Designing a minibinder against elongation factor Ts

The target, elongation factor Ts from the Bacteroidota/Chlorobiota group, possibly a single domain of it: MHPGNKLASLVGFNLSSVDNIEDIGKNIAMQIAAMNPLGLNEADITQDIIDKEVEIGKDLARQEGKPEEMLEKIAMGRLKKFFKENTLINQTYIKDSKKTVMQYLKDANTDLRIGSFKRVSLG

The starting binder, 67 residues long: SVRDLLRRFFSDEDVEMIARFFGGFAEVELLALKSVVDDRGIRTTFFLFRKPGAPFALLRIGPDDNQ

Predicted starting complex, target first:
């Protein structure tokens, strides 16, 4: 991505009447722009991507000299971190590092969910 | 119209992607539009949209900002 390129973030919700939705939507759109999630939750991550991440994790552990019998367990731990960093609702919320995005939404309105999102480079 | 407004910011191709996100622009209402300018002079613009009876959607256009 070139420096100075613009970025569009779209987020759609599940509700049509929510107090402060303008501020909430703004905060989530900024999260999407900053942290570039691959999907909303774990279900949005394809098995092909999961398989590739597991193999990467095994290869890295092997390079570190870890015993062959431990590689699967180590790779699964890395996969957990991968999901946390790359799914929107599980990401650490950039405006308050003590919350996930899911917790931020729940704190704002217990029924509010993200229905969909898109992140699009405009350059 | 919403389409004409968005053409000021987006290519025709990107406007069609946004249209798919809304399921078309029919009855889409612009509820709010706000721009902020940061210390570098870079503008970020927020649009709040809704179809009557449908859930809210928010569009942000601004820098690719990893803060």
């Amino acid at each position: 991505m070139h420096p100075g390129n613009k970025l569009a973030s779209l987020v759609g919700f599940n509700l049509s009447s929510v107090d402060n939705i303008e501020d909430i939507g703004k905060n989530i759109a900024m999260q999407i722009a900053a942290m570039n999630p691959l999907g909303l939750n774990e279900a949005d991550i394809t098995q092909d991507i999961i398989d590739k991440e597991v193999e990467i994790g095994k290869d890295l552990a092997r390079q570190e000299g870890k015993p062959e019998e431990m590689l699967e367990k180590i790779a699964m731990g890395r996969l957990k971190k991968f999901f946390k960093e790359n799914t929107l609702i599980n990401q650490t919320y950039i405006k308050d590092s003590k919350k996930t995005v899911m917790q931020y939404l729940k704190d704002a309105n217990t029924d509010l969910r993200i229905g969909s999102f898109k992140r699009v480079s405009l350059g | 119209s919403v389409r004409d407004l968005l053409r000021r910011f987006f290519s025709d191709e990107d406007v069609e992607m946004i249209a798919r996100f809304f399921g078309g622009f029919a009855e889409v209402e612009l509820l709010a539009l706000k721009s902020v300018v940061d210390d570098r002079g870079i503008r970020t613009t927020f649009f709040l949209f809704r179809k009557p009876g449908a859930p809210f959607a928010l569009l942000r256009i601004g820098p690719d900002d990893n803060q």

The site centres on a target strand running from K6 to F13. The binder's fourth strand lies alongside it, joined by backbone hydrogen bonds. Side chains reach the target's helical face from I21 to A34, its loop after F13, and its stretch from K118 to L122.

Every structure and outcome here is computed, and none is measured. Each candidate carries mutations to the binder and is compared with the incumbent, the best design so far.

Problem: For predicted binding, is K34→L with F56→L better, worse or a tie?

Solution: Far worse. Binder loop residue K34 sits near the like-charged target K26, while F56 rests against target S16, S17, V18 and I21. Leucine removes that repulsion but may fill the ring's space poorly. The complex cannot be modelled reliably, and neither mutation can be singled out.

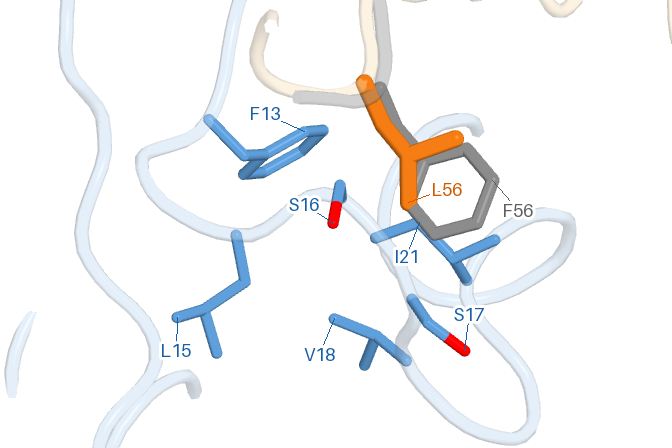
F56→L near target V18 and I21, with the old side chain gray, the new one orange and target residues blue. Here and below, any dashes link polar atoms that lie close in one sampled model; the description keeps to bonds found in a majority of the models.

Problem: Is F21→W with A57→I bad news for predicted binding?

Solution: No, neither good nor bad. In the binder's second helix, tryptophan keeps phenylalanine's contacts with target L10, G12 and F117, trading V11 and K118 for S116. Isoleucine in the fourth strand, like alanine, only grazes the target. The extra bulk seems to fit without helping.

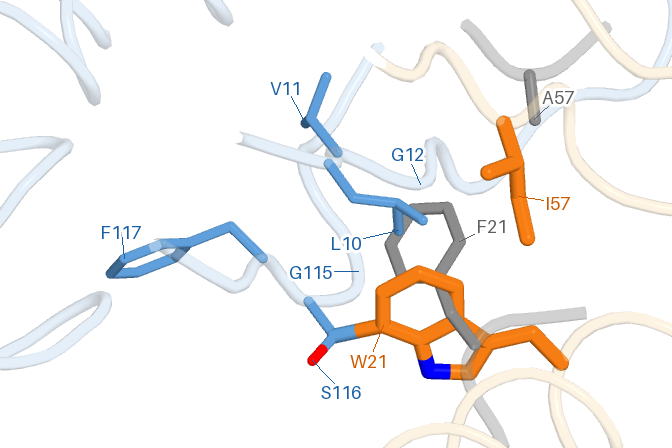
F21→W and A57→I beside target L10, G12 and F117, with the old binder overlaid on the new pose.

Problem: Is F21→Y with F46→Y a predicted gain, loss or neutral change?

Solution: Neutral. Y21 leaves the patch around target L10 and touches S116. In the third strand, Y46 keeps target K26 but loses M30. Binder I61 picks up target A8, and D64 loses its salt bridge to target R119. The contacts thin out with little apparent cost.

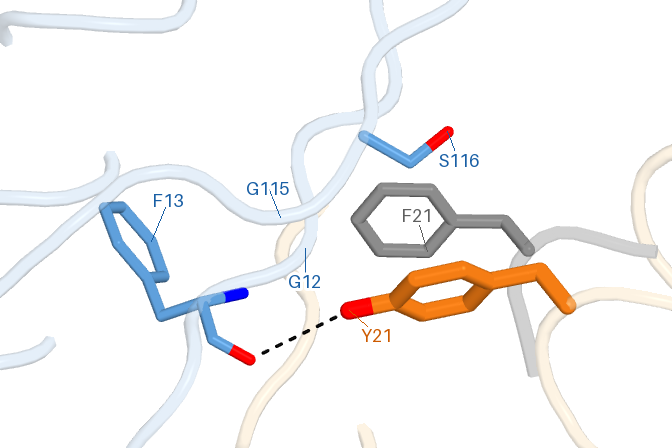
F21→Y near target G12, F13 and S116, with the old binder overlaid on the new pose.

Problem: How does the prediction rate F10→L with I61→K: better, worse or tied?

Solution: Worse. Binder F10, in a loop, and I61, in the fourth strand, both touch target L122. A smaller side chain and a new charge could each disturb this greasy contact, but no dependable pose emerges to show how.

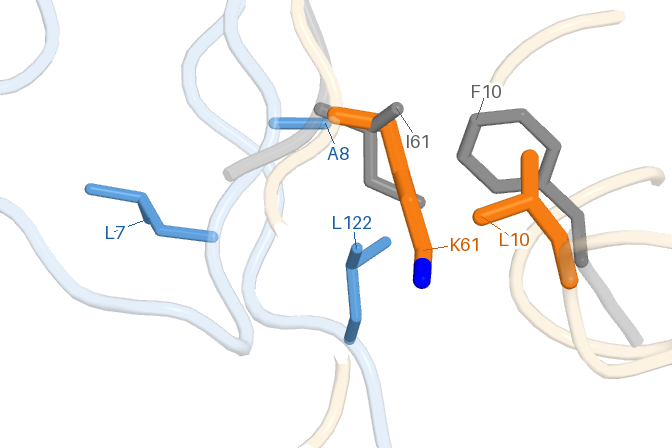
I61→K and F10→L around target L7, A8 and L122.

Problem: Does S11→T spell trouble for modelled binding?

Solution: No, it comes out about even. Neither residue at this binder loop position holds a lasting contact with the target. Elsewhere, binder K34 swaps its proximity to target K26 for a salt bridge with E22, with no clear benefit.

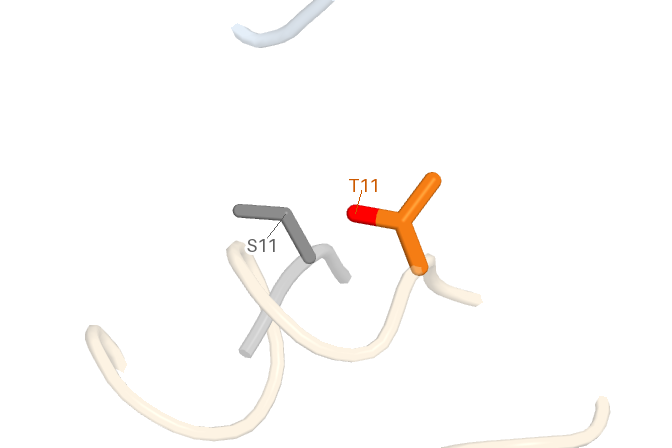
S11→T, with no target residue close enough to draw.

Problem: Gain, loss or neutral: what is expected of M17→F?

Solution: Neutral. In the second helix, phenylalanine keeps methionine's contact with target V120 and adds K118, while binder F21 loses target V11. The two changes may offset each other.

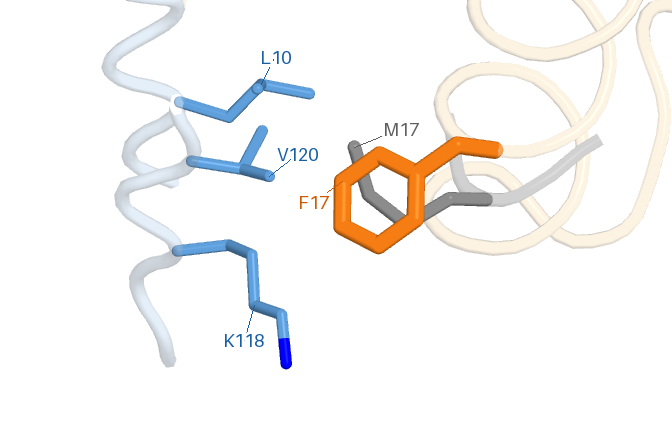
M17→F beside target L10, K118 and V120.

Problem: Does R60→P predict as better, worse or a tie?

Solution: Far worse. Binder R60 pairs its backbone with target S9 and lays its side chain across A29, M30 and A33. Proline has no amide hydrogen to donate and fits poorly within a strand. That probably breaks the pairing, and no trustworthy pose remains.

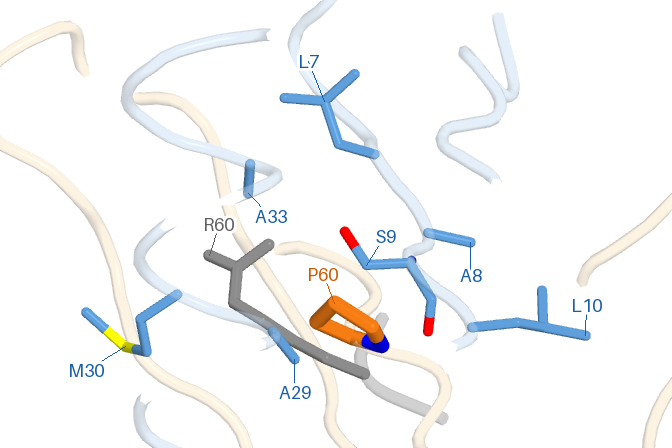
R60→P beside target S9, A29, M30 and A33.

Problem: Would K34→P with L58→N hurt predicted binding?

Solution: Yes, badly. Binder L58 pairs with the backbone of target V11 and leans against G25 and K26. Asparagine puts a polar amide in that sheltered spot, while proline constrains the loop at 34. Either could be responsible, and the complex is too uncertain to inspect.

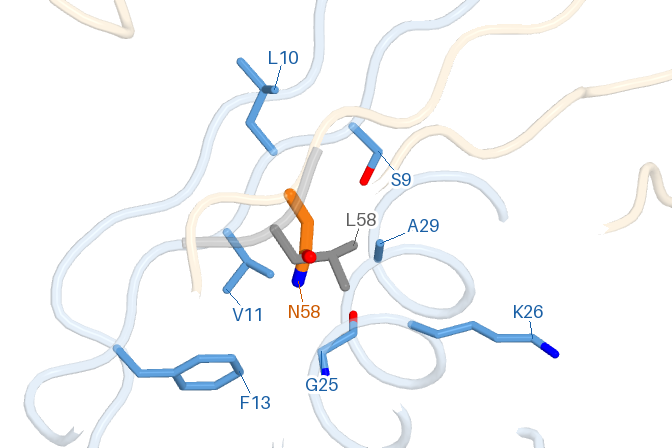
L58→N near target V11, G25 and K26.

Problem: Does D64→L with Q67→K count as a predicted gain, loss or neutral change?

Solution: Neutral. In the binder's tail, leucine trades a salt bridge with target R119 for a nonpolar contact with L7. Lysine gives up glutamine's faint touch on target A34. The salt bridge appears replaceable here.

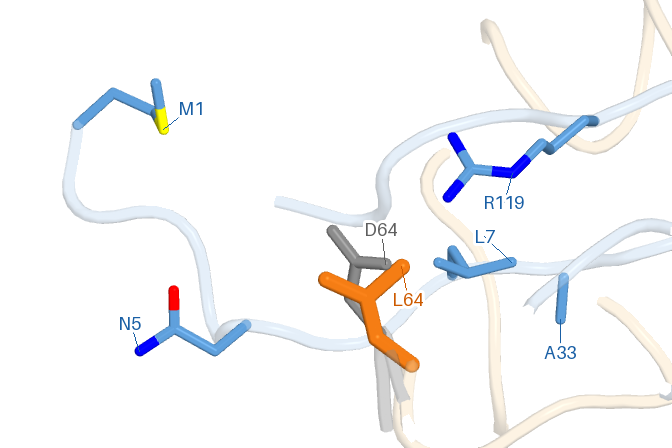
D64→L near target L7 and R119.

Problem: Is the outlook for F21→Y with L58→I better, worse or tied?

Solution: Far better in the prediction, and this becomes the incumbent. Y21 touches target G12 and hydrogen-bonds to the F13 backbone, giving up its other contacts. I58 keeps the pairing with target V11 and the contact with G25, but releases K26. Binder F9 now reaches target A8 and L122, and F10 shifts from L122 to V120.

Isoleucine's branched side chain favors strands, and tyrosine's hydroxyl offers a polar anchor. F21→Y only tied when paired with F46→Y, which hints at a role for I58, but neither mutation is tested alone.

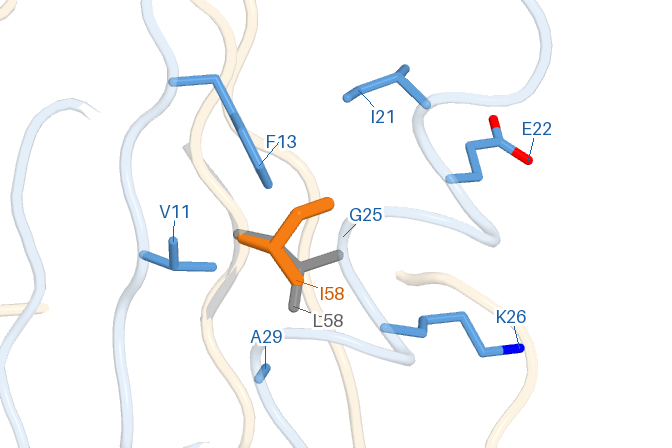
L58→I among target V11, F13, G25 and K26.

Problem: Is G62→A bad news for computed binding?

Solution: Yes. At the end of the fourth strand, glycine makes backbone hydrogen bonds with target K6 and L7, and alanine keeps only L7. Binder D64 also loses its bridge to target R119. The added methyl may restrict the backbone shape needed here.

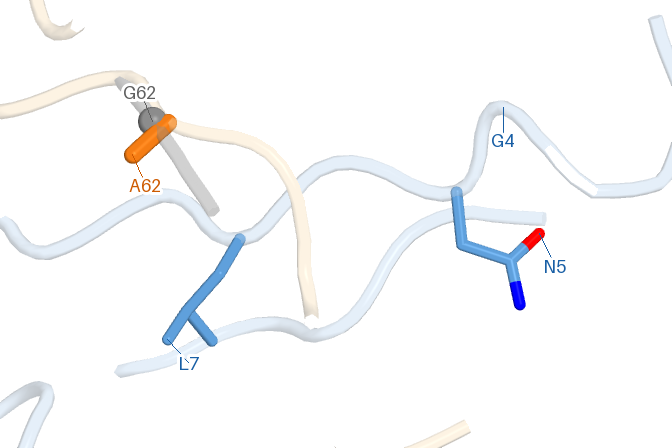
G62→A beside target G4, N5 and L7.

Problem: Should L6→P with P55→K be labelled a predicted gain, loss or neutral?

Solution: Loss. Binder position 6 has no stable target contact either way, and K55 touches target N14 and L15 just as the loop proline does. However, binder F9 loses target A8 and L122, and F10 loses V120. Proline may distort the first helix, though a cost from K55 cannot be excluded.

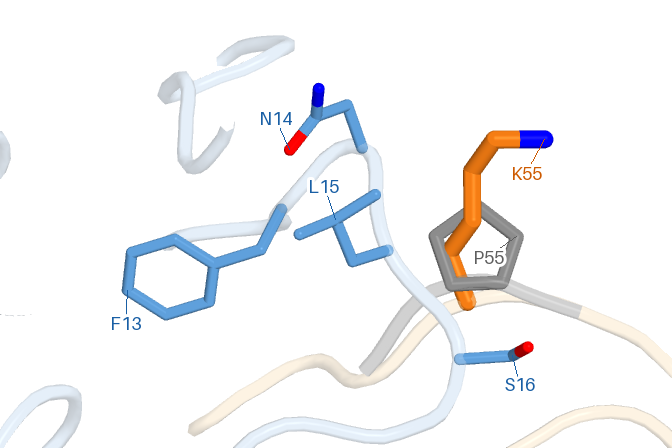
P55→K beside target N14 and L15.

Problem: Better, worse or a tie: where does modelling put F9→V?

Solution: Worse. From the first helix, phenylalanine spans target A8 and L122, whereas valine reaches only L122. It is probably too short to cover the patch.

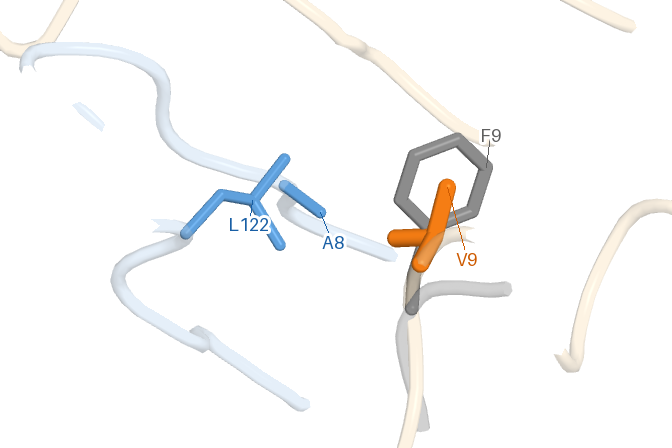
F9→V beside target A8 and L122.

Problem: Is M17→H with F56→Y expected to harm binding?

Solution: Yes. Methionine rests against target K118 in the incumbent, and the more polar histidine only brushes it. Y56 keeps phenylalanine's contacts, but binder L33 loses target K26 and D64 loses R119. This pair alone cannot apportion the cost.

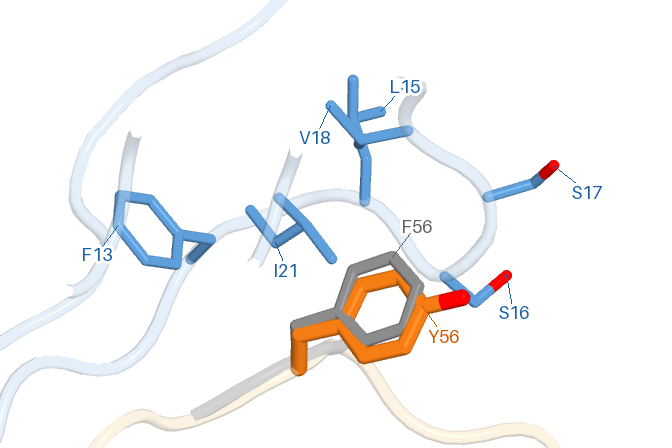
F56→Y among target F13, L15, V18 and I21.

Problem: What is the predicted label for M17→Y with I18→L: gain, loss or neutral?

Solution: Loss. In the second helix, Y17 adds a hydrogen bond to target K118, but leucine loosens isoleucine's contact with target L10. Binder Y21 switches its hydrogen bond from target F13 to S116, and L33 loses E22 and K26. The new polar bonds apparently fail to repay the lost packing.

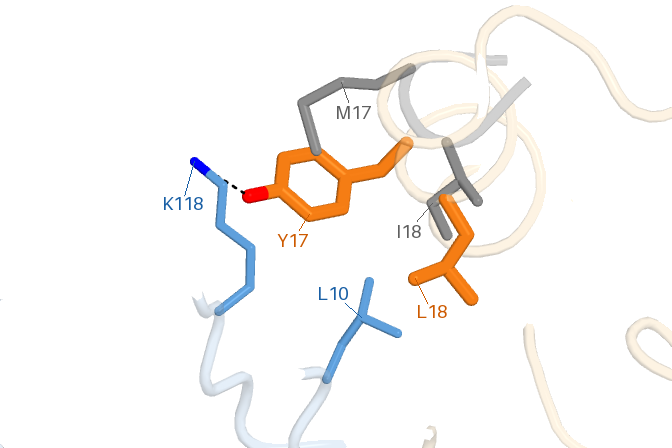
M17→Y and I18→L near target L10 and K118, with the old binder overlaid on the new pose.

Problem: Is F56→Y alone predicted to be better, worse or a tie?

Solution: Far worse. Tyrosine keeps the old contacts and even adds a hydrogen bond to the target S16 backbone. Yet binder F9 loses target A8, and L33 loses E22 and K26. Accommodating the hydroxyl may nudge the whole binder. This mutation could also explain the earlier loss alongside M17→H.

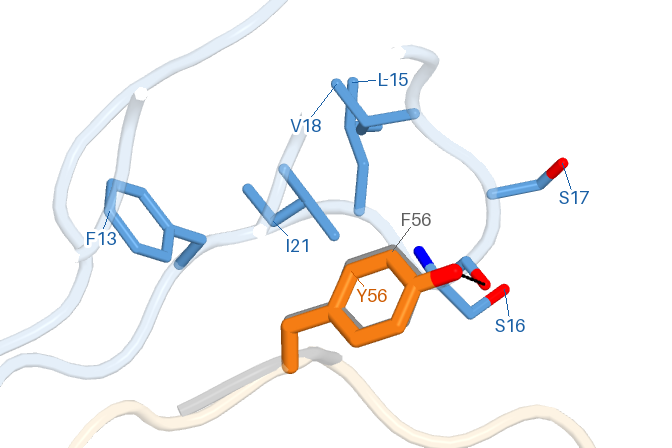
F56→Y beside target S16, S17, V18 and I21.

Problem: Does A57→G bode ill for predicted binding?

Solution: Yes, very. Alanine only skims target L10, V11 and G12, and glycine still skims V11 and G12, so contacts explain little. Glycine's flexibility may destabilize the pairing strand, which would fit with isoleucine being tolerated here earlier.

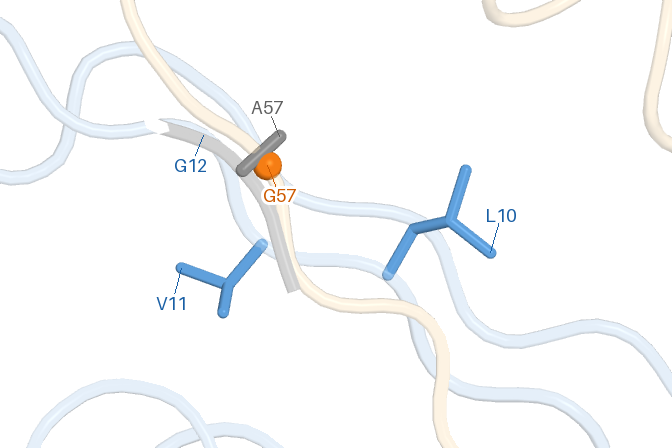
A57→G opposite target L10, V11 and G12.

Problem: Is F9→Y modelled as a gain, a loss or neutral?

Solution: Gain, and it becomes the incumbent. Tyrosine retains the reach to target A8 and L122 that valine lacks, and binder D64 gains a hydrogen bond to target S121. The hydroxyl has no evident bonding partner on the target, so the benefit may be indirect.

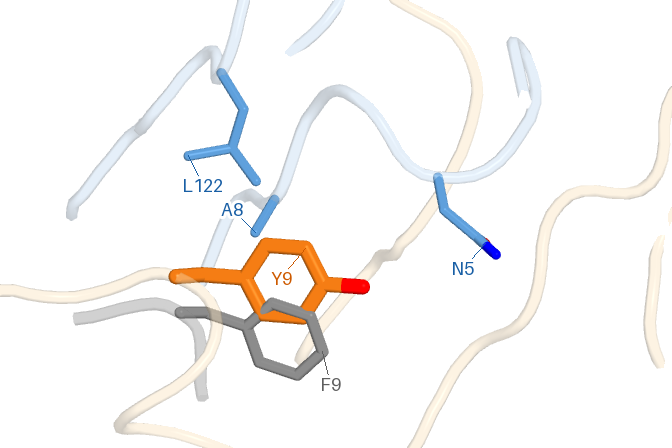
F9→Y near target N5, A8 and L122.

The best design overall carries F9→Y, F21→Y and L58→I. It is predicted to bind far better than the start, with a confidently modelled interface.

Its sequence: SVRDLLRRYFSDEDVEMIARYFGGFAEVELLALKSVVDDRGIRTTFFLFRKPGAPFAILRIGPDDNQ

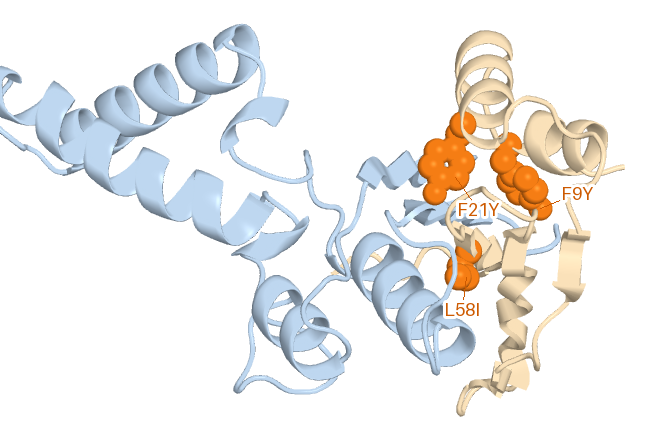
The final complex, with the target pale blue, the binder pale orange and the mutated side chains as orange spheres.

The predictions favor a binder that pairs firmly with the target's K6–F13 strand, through the backbones of binder F56, I58, R60 and G62. They favor isoleucine at 58, a residue other than glycine at 57, and glycine at 62. R60 supplies both a pairing backbone and a long side chain over the target's helix.

Around that strand, the models prefer phenylalanine at binder position 56 against target V18 and I21, and an aromatic ring at 9, ideally tyrosine, across target A8 and L122. Binder F10 and I18 cover target L10, and Y21, together with I58, suits the region around target G12 and F13. Binder positions 11, 64 and 67 look more forgiving.

The changes to avoid are proline or extra flexibility within the pairing strand, a short side chain at 9, and tyrosine at 56. A polar residue at 58, a charge at 61 and proline in the first helix are also suspect, though each is tried only in a pair. An added hydrogen bond is no guarantee of better predicted binding when packing elsewhere gives way.